The binder covers a largely helical surface of the mRNA interferase RelE/StbE from Bacillales, where a hydrophobic patch lies among charged side chains, next to a lysine-bearing loop. It is a 91-residue minibinder that lays a four-stranded sheet across this surface. All structures and binding effects described here are computed rather than measured, so however reasonable they seem, they remain predictions.

Target sequence: MEKIDQINELLEPFNVIVYFSKESFDDLSSYDKNQQEKIIALIIRRGMTGPLIKPQGIGEPLRDELKGFTKIKPKNMALRIVYRPVIHDKIIRMEIIAIGPRDKEKVYRLAAKRLQSFDQ

Starting binder: MSESMFEFLLEFKIYDEKGKPLYVAVFLYKDEDGKIYFFVVYQGEDGEEVDYPDHKDVDAFVEQQAKIFELDEESKKKLKEKLEELAKKYQ

The two are predicted to dock like this:
């Protein structure tokens, strides 16, 4: 989890902490090194800018089973980073549930399936 | 042995030809071999993008980015100046 510690050190001044489940960390690890670094940079930048759902942050809300979740959408990578922003004691947790292809809504179905264990 | 690291360097705003803002953040990434990369993250109304210049060829990178984002001339110049300053500092 060394990469996650680095993310959270950078985000500490912004009162943001990033959490990966075992499954979402496996998603990150399935990408090559270059793609992993790009994904990490996107997550850090979202945390700096405002990880809450609009209007309190910049996150576009997701619908249906993923109400309360949002996404980071890097246009040129054909993937989505799906997370839930949760406020606890003035700290925002960016709870990453899935990273995957946008094709045929696969990442959103994966996130919805994981939701049960994610809350545990 | 050295570990990889990310560092936030700077942020600034640029504009496309229609005056629409694009928020830019530049991160330094240092890999385990000590090689340095600049990761440029853009945030706009329509989403995000991330890219980085290969071998610090700032001119080629800025020309490509200006075409992709349809940057106005002032913003193209600003992007170039910021990245050239970083390339000199970290040589």
């Amino acid at each position: 989890m060394e990469k996650i510690d680095q993310i959270n050190e950078l985000l500490e001044p912004f009162n943001v902490i990033v959490y990966f489940s075992k499954e979402s960390f496996d998603d990150l690890s399935s990408y090559d090194k270059n793609q992993q670094e790009k994904i990490i940079a996107l997550i850090i930048r979202r945390g700096m800018t405002g990880p809450l759902i609009k209007p309190q942050g910049i996150g576009e809300p997701l619908r249906d089973e993923l109400k309360g979740f949002t996404k980071i959408k890097p246009k040129n990578m054909a993937l989505r980073i799906v997370y839930r922003p949760v406020i606890h004691d003035k700290i925002i947790r960016m709870e990453i549930i899935a990273i995957g292809p946008r094709d045929k809504e696969k990442v959103y179905r994966l996130a919805a399936k994981r939701l049960q264990s994610f809350d545990q | 042995m050295s570990e990889s690291m990310f560092e936030f360097l700077l942020e600034f705003k640029i504009y496309d030809e229609k005056g629409k803002p694009l928020y830019v953040a530049v991160f330094l990434y240092k890999d385990e071999d000590g090689k340095i990369y600049f990761f440029v993250v853009y945030q706009g109304e329509d989403g995000e993008e991330v890219d980085y210049p290969d071998h610090k060829d700032v001119d080629a990178f800025v020309e490509q980015q200006a075409k992709i984002f349809e940057l106005d001339e002032e913003s193209k110049k600003k992007l170039k100046e910021k990245l050239e300053e970083l390339a000199k500092k970290y040589q």

At the outset, the sheet rests mainly on the target helix spanning Lys33 to Thr49, and its fourth strand pairs with the backbone of target Lys73 and Lys75. Every substitution is made in the template, meaning the best binder design so far.

## Variant 1: Tyr52Lys

Tyr52Lys is predicted to strengthen binding and is carried forward. In this binder loop, tyrosine lies against target Asn34 and Lys38. Lysine gives up that packing but keeps a hydrogen bond to Asn34 and adds a salt bridge to target Glu37, a likely source of the gain. Binder Asp51 also gains a hydrogen bond to target Asn76.

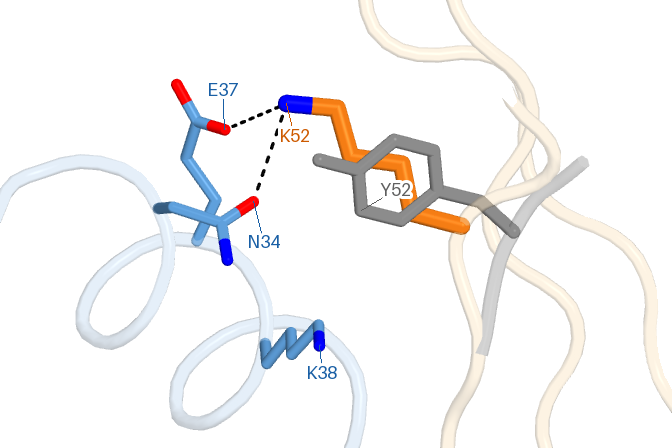
Tyr52Lys, with the old side chain gray, the new one orange, and target Asn34, Glu37 and Lys38 blue. In every panel, a dashed line is a polar contact in that particular model; only those that persist from model to model count as bonds in the text.

## Variant 2: Glu7Gly/Ala25Thr

Glu7Gly/Ala25Thr is predicted to weaken binding, so the template stands. Thr25, in the second strand, adds a hydrogen bond to target Arg45, but binder Glu11 loses its salt bridge to that arginine and binder Gln43 leaves target Thr49. Position 7 only grazes target Leu10 either way, though glycine may loosen the first strand.

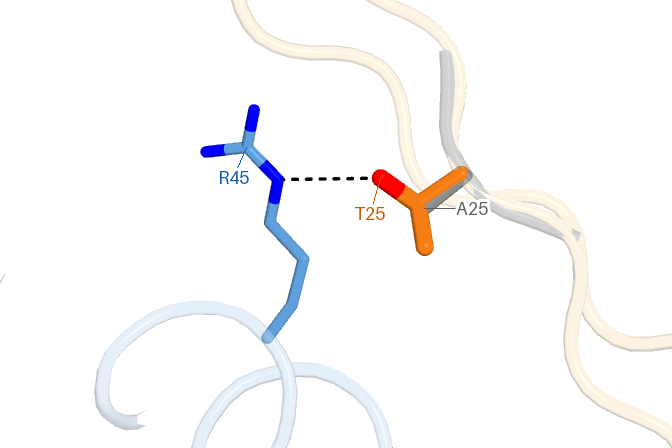
Ala25Thr beside target Arg45.

## Variant 3: Met5Tyr/Phe61Tyr

Met5Tyr/Phe61Tyr is expected to enhance affinity and becomes the template. The contacts do not explain why: both side chains at position 5 merely brush target Gln6, and position 61, in the binder's first helix, makes no lasting contact.

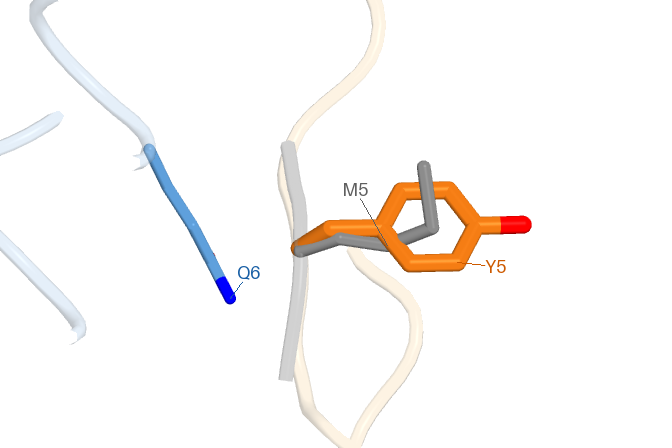
Met5Tyr near target Gln6.

## Variant 4: Pro53Val

Pro53Val leaves predicted binding about the same and is not kept. Neither residue at this loop position engages the target steadily, although binder Glu49 gains packing against target Lys75.

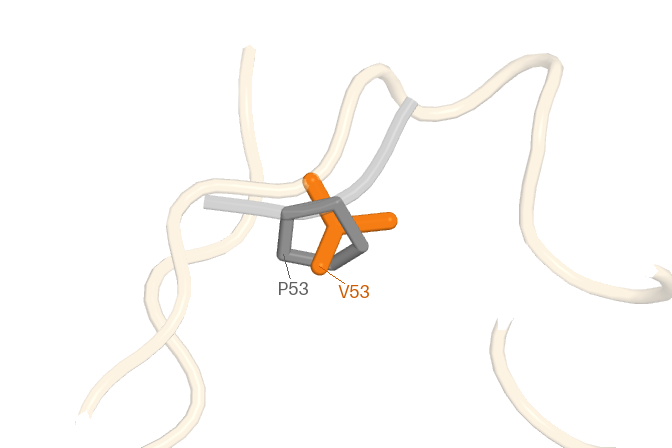
Pro53Val, with no target residue near enough to draw.

## Variant 5: Tyr29Phe

With Tyr29Phe, expected affinity is essentially unchanged, and tyrosine stays. The second-strand ring still rests on target Glu37 but loses its hydrogen bond to it, suggesting that the hydroxyl is dispensable.

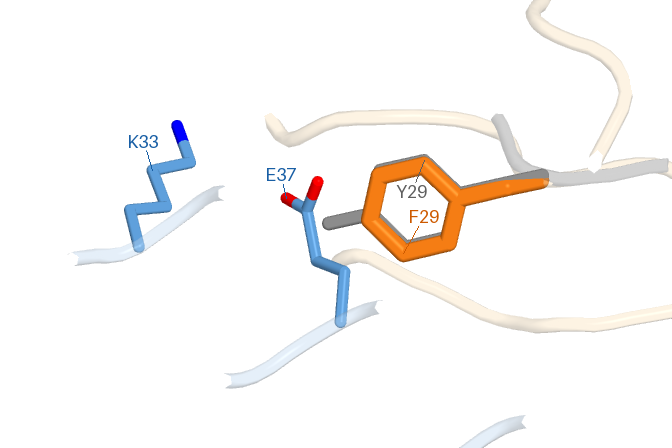
Tyr29Phe with target Lys33 and Glu37.

## Variant 6: Ala25Arg/Val41Arg/Gln43Tyr

Ala25Arg/Val41Arg/Gln43Tyr is predicted to destabilize the complex severely and is discarded. All three original residues touch target Arg45, and Gln43 hydrogen-bonds to it and to target Thr49. The variant cannot be placed reliably. Two arginines and a bulky ring plausibly crowd this site and bring like charges together.

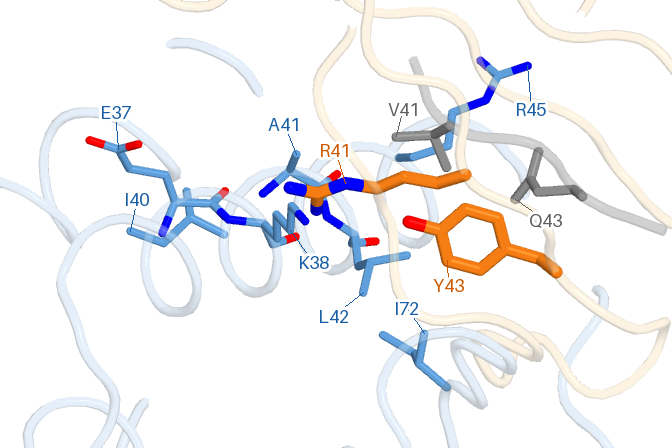
Val41Arg/Gln43Tyr laid onto the template's pose, with target residues including Ala41, Leu42 and Arg45.

## Variant 7: Glu3Asp/Glu7Ile/Phe27Ile

Glu3Asp/Glu7Ile/Phe27Ile is predicted to bind far worse and is dropped. In the second strand, Phe27 spans target Ile44, Arg45 and Met48, whereas isoleucine reaches Ala41 and Ile44. Binder Gln43 also loses hold of Arg45. Asp3 avoids the like charge of target Glu2, and position 7 still skims target Leu10, so losing the ring seems the likeliest cause, though it is not tested alone.

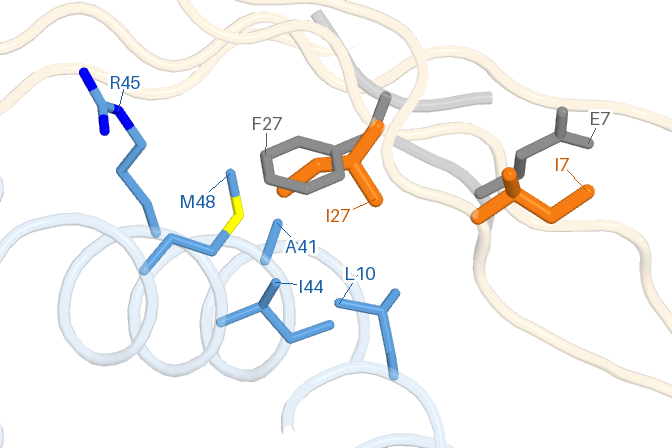
Phe27Ile/Glu7Ile with target Leu10, Ala41, Ile44, Arg45 and Met48.

## Variant 8: Phe6Trp/Glu32Arg/Glu49Tyr

Phe6Trp/Glu32Arg/Glu49Tyr is predicted to improve binding, and all three enter the template. In the first strand, Trp6 keeps phenylalanine's contacts with target Glu37, Ile40, Ala41 and Ile44, and its larger ring also reaches Gln6. Loop residue 32 trades a salt bridge with target Lys33 for one with Glu2. In the fourth strand, Tyr49 covers target Lys75 as well as Asn76.

Binder Ser4 gains hydrogen bonds to target Glu2 and Gln6, while binder Tyr29 loses its bond to Glu37. Broader packing and better charge matching may both help, but the individual contributions cannot be separated.

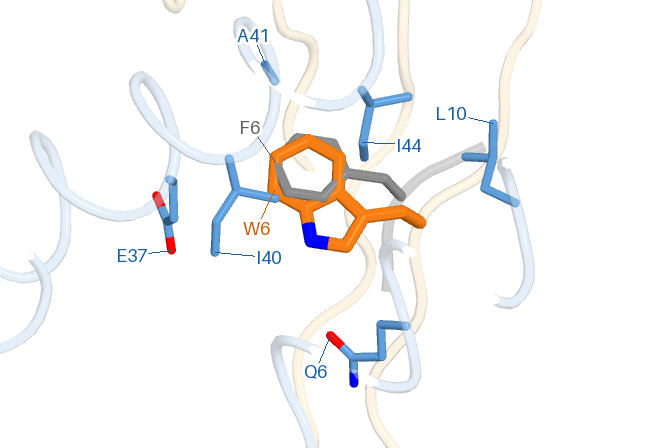
Phe6Trp among target Gln6, Leu10, Glu37, Ile40, Ala41 and Ile44.

## Variant 9: Tyr23Phe

Tyr23Phe has no appreciable effect on predicted binding and is not adopted. Either ring at this second-strand position has only glancing contact with target Arg45.

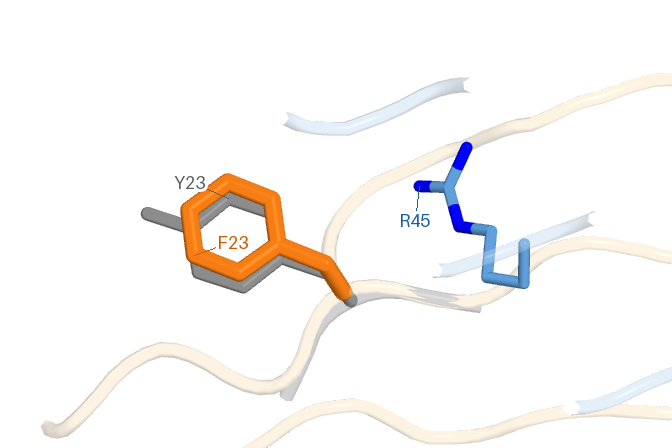
Tyr23Phe near target Arg45.

## Variant 10: Ser4Lys/Gln43Tyr/Glu48Ala

Ser4Lys/Gln43Tyr/Glu48Ala is expected to reduce affinity sharply and is rejected. In the template, Glu48 pairs with the backbone of target Lys73 and Lys75 and forms a salt bridge with target Arg46, which alanine cannot make. The hydrogen-bonding side chains of Ser4 and Gln43 are replaced too. These losses may add up, but no dependable pose emerges to show it.

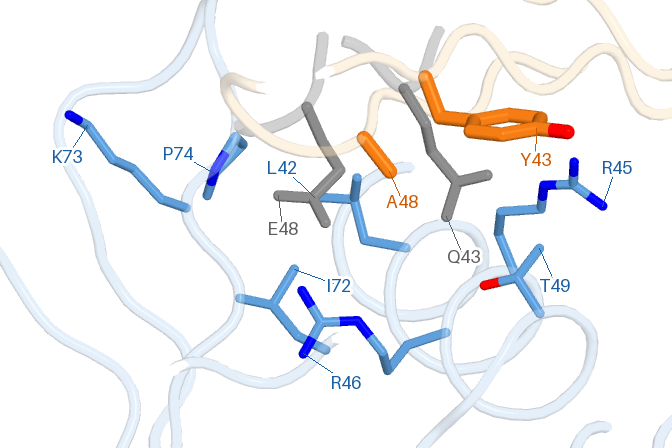
Glu48Ala/Gln43Tyr with target residues including Arg45, Arg46, Thr49 and Lys73.

## Variant 11: Ala25Asn

Ala25Asn is predicted to bind about as well as the template, which keeps alanine. Like threonine, asparagine hydrogen-bonds to target Arg45 at the expense of the binder's Glu11 salt bridge and Gln43's contact with target Thr49. That exchange appears tolerable, so variant 2 may instead suffer from Gly7 or from threonine's branched shape.

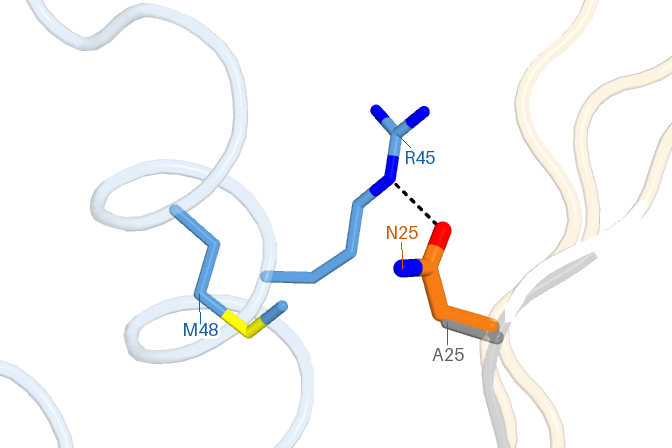
Ala25Asn beside target Arg45 and Met48.

## Variant 12: Lys52Asp

Lys52Asp leaves the predicted stability of the complex much as it is, and lysine remains. Aspartate keeps the hydrogen bond to target Asn34 and bridges to target Lys38 in place of Glu37. With both an acid and a base nearby, either charge apparently finds a partner.

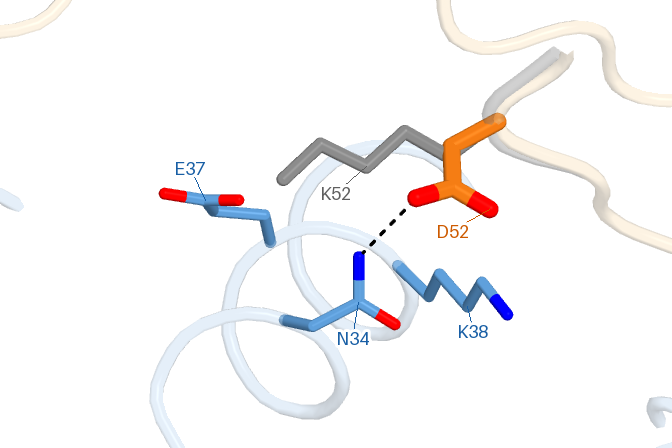
Lys52Asp with target Asn34, Glu37 and Lys38.

## Variant 13: Gln43Ser/Asp46Asn/Tyr49Leu

Gln43Ser/Asp46Asn/Tyr49Leu is predicted to impair binding and is set aside. The shorter serine loses glutamine's hydrogen bonds to target Arg45 and Thr49. Neutral Asn46, in a loop, loses the salt bridge to target Lys75 and a backbone hydrogen bond to Lys73, while Leu49 retains only target Asn76. Any of these losses could contribute.

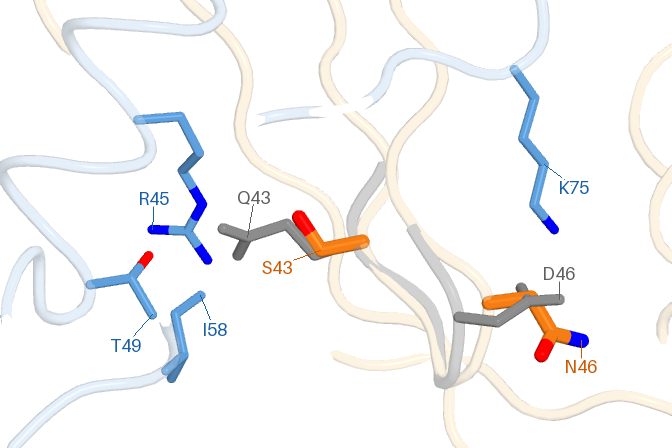
Gln43Ser/Asp46Asn with target Arg45, Thr49, Ile58 and Lys75.

## Variant 14: Ser4Lys/Gly47Tyr/Glu48Trp

Ser4Lys/Gly47Tyr/Glu48Trp is predicted to weaken binding greatly and is not retained. Its placement is too uncertain to assign contacts. Tryptophan cannot replace Glu48's salt bridge to target Arg46, and two large rings may obstruct the fourth strand's pairing with the target. Ser4Lys, shared with variant 10, may also be costly.

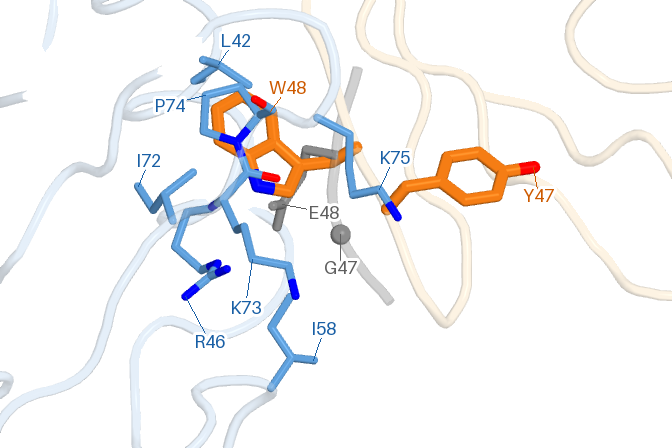
Glu48Trp/Gly47Tyr laid onto the template's pose, with target residues including Arg46, Lys73 and Lys75.

## Variant 15: Phe39Glu

Phe39Glu is predicted to destabilize the complex, so phenylalanine stays. Its ring, in the third strand, covers target Glu37, Lys38 and Ala41. Glutamate loses the Lys38 contact and sets a negative charge beside Glu37, probably adding repulsion to poorer packing.

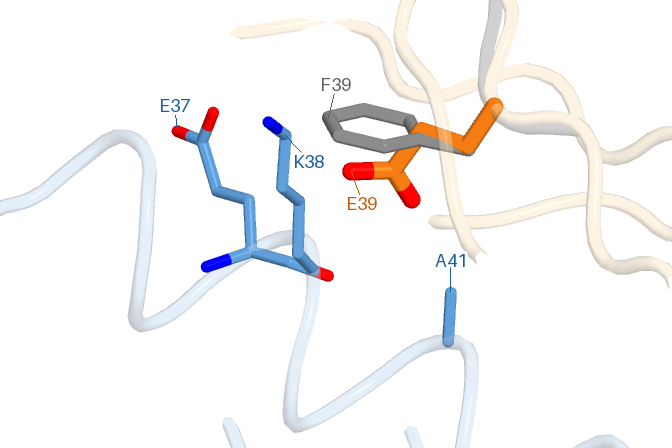
Phe39Glu against target Glu37, Lys38 and Ala41.

## Variant 16: Tyr29Phe/Phe39Trp/Asp46Pro

Tyr29Phe/Phe39Trp/Asp46Pro is predicted to bind much worse, leaving the template in place. Trp39 loses contact with target Ala41. Pro46 forfeits the salt bridge to target Lys75 and shifts its backbone hydrogen bond there from Lys73, while binder Glu48 loses its backbone pairing with Lys73. Since Tyr29Phe alone is neutral in an earlier template, a distorted strand edge or an oversized ring at 39 is the more likely cause.

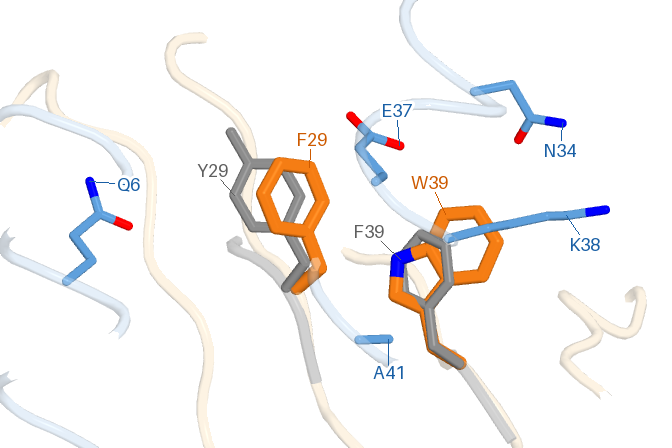
Phe39Trp/Tyr29Phe with target residues including Glu37, Lys38 and Ala41.

## Variant 17: Trp6Arg/Gln43Phe

Trp6Arg/Gln43Phe is expected to reduce affinity drastically and is discarded. Without a reliable pose, the reasons are inferred from the template: arginine would bring charge onto target Ile40, Ala41 and Ile44, and phenylalanine cannot reproduce glutamine's hydrogen bonds.

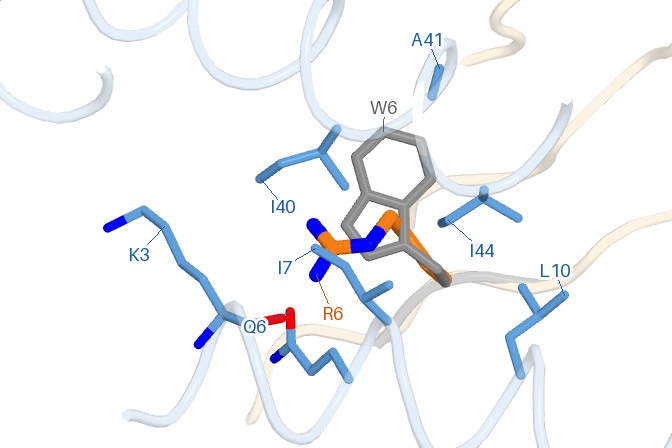
Trp6Arg laid onto the template's pose, with target residues including Gln6, Ile40, Ala41 and Ile44.

## Variant 18: Arg32Tyr/Glu48Asp/Val50Glu

Arg32Tyr/Glu48Asp/Val50Glu is predicted to impair binding severely and is dropped. Tyr32 replaces the salt bridge to target Glu2 with a hydrogen bond. Asp48 preserves the backbone pairing but seems too short to reach target Arg46. Glu50 keeps valine's contacts, yet puts a charge against hydrophobic target Leu42 and Met77, where shedding water is probably costly.

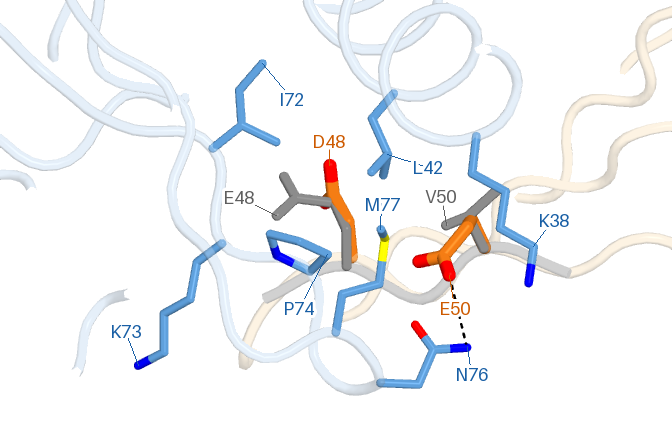
Glu48Asp/Val50Glu with target residues including Leu42, Lys73, Asn76 and Met77.

## Variant 19: Tyr5His

Tyr5His makes little difference to expected affinity and is not taken up. Histidine, like tyrosine, scarcely meets target Gln6.

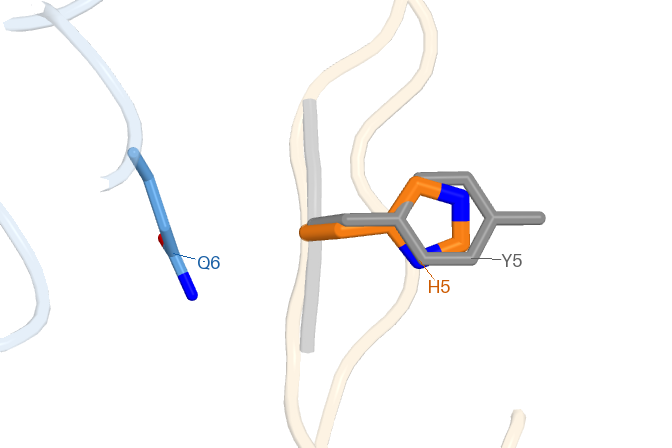
Tyr5His near target Gln6.

## The resulting design

The best design is variant 8, which carries Met5Tyr/Phe6Trp/Glu32Arg/Glu49Tyr/Tyr52Lys/Phe61Tyr and is predicted to bind far better than the starting binder.

Final binder: MSESYWEFLLEFKIYDEKGKPLYVAVFLYKDRDGKIYFFVVYQGEDGEYVDKPDHKDVDAYVEQQAKIFELDEESKKKLKEKLEELAKKYQ

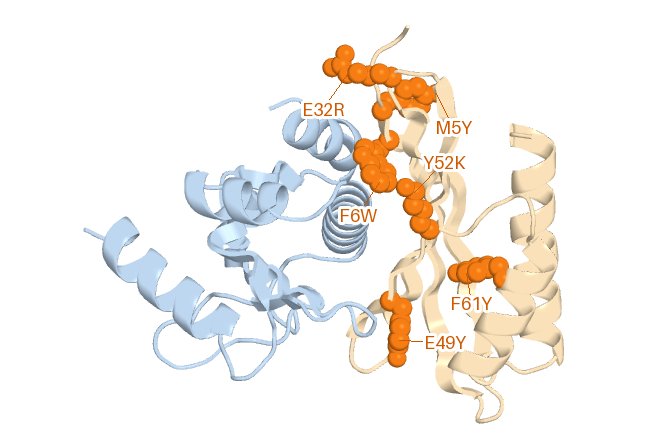
The final complex, with the target pale blue, the binder pale orange, and side chains that differ from the start as orange spheres.

The predictions favor an aromatic sheet face over the target helix: binder Trp6 on target Ile40, Ala41 and Ile44, binder Phe27 on target Ile44, Arg45 and Met48, and binder Phe39 on target Glu37, Lys38 and Ala41. Around target Arg45, they favor compact binder residues at 25 and 41 and a hydrogen-bonding glutamine at 43. Along the strand edge, they favor binder Glu48 reaching target Arg46, binder Asp46 and Tyr49 beside target Lys75, and a nonpolar binder Val50. At the rim, binder Ser4 and Arg32 meet target Glu2, and binder position 52 accepts either charge.

The changes to avoid, judged mostly from combined substitutions, are charges at binder positions 6, 39 and 50, bulky or positive residues crowding target Arg45, shorter side chains at binder positions 27, 43 and 48, and proline or large rings where binder residues 46 to 48 meet the target backbone.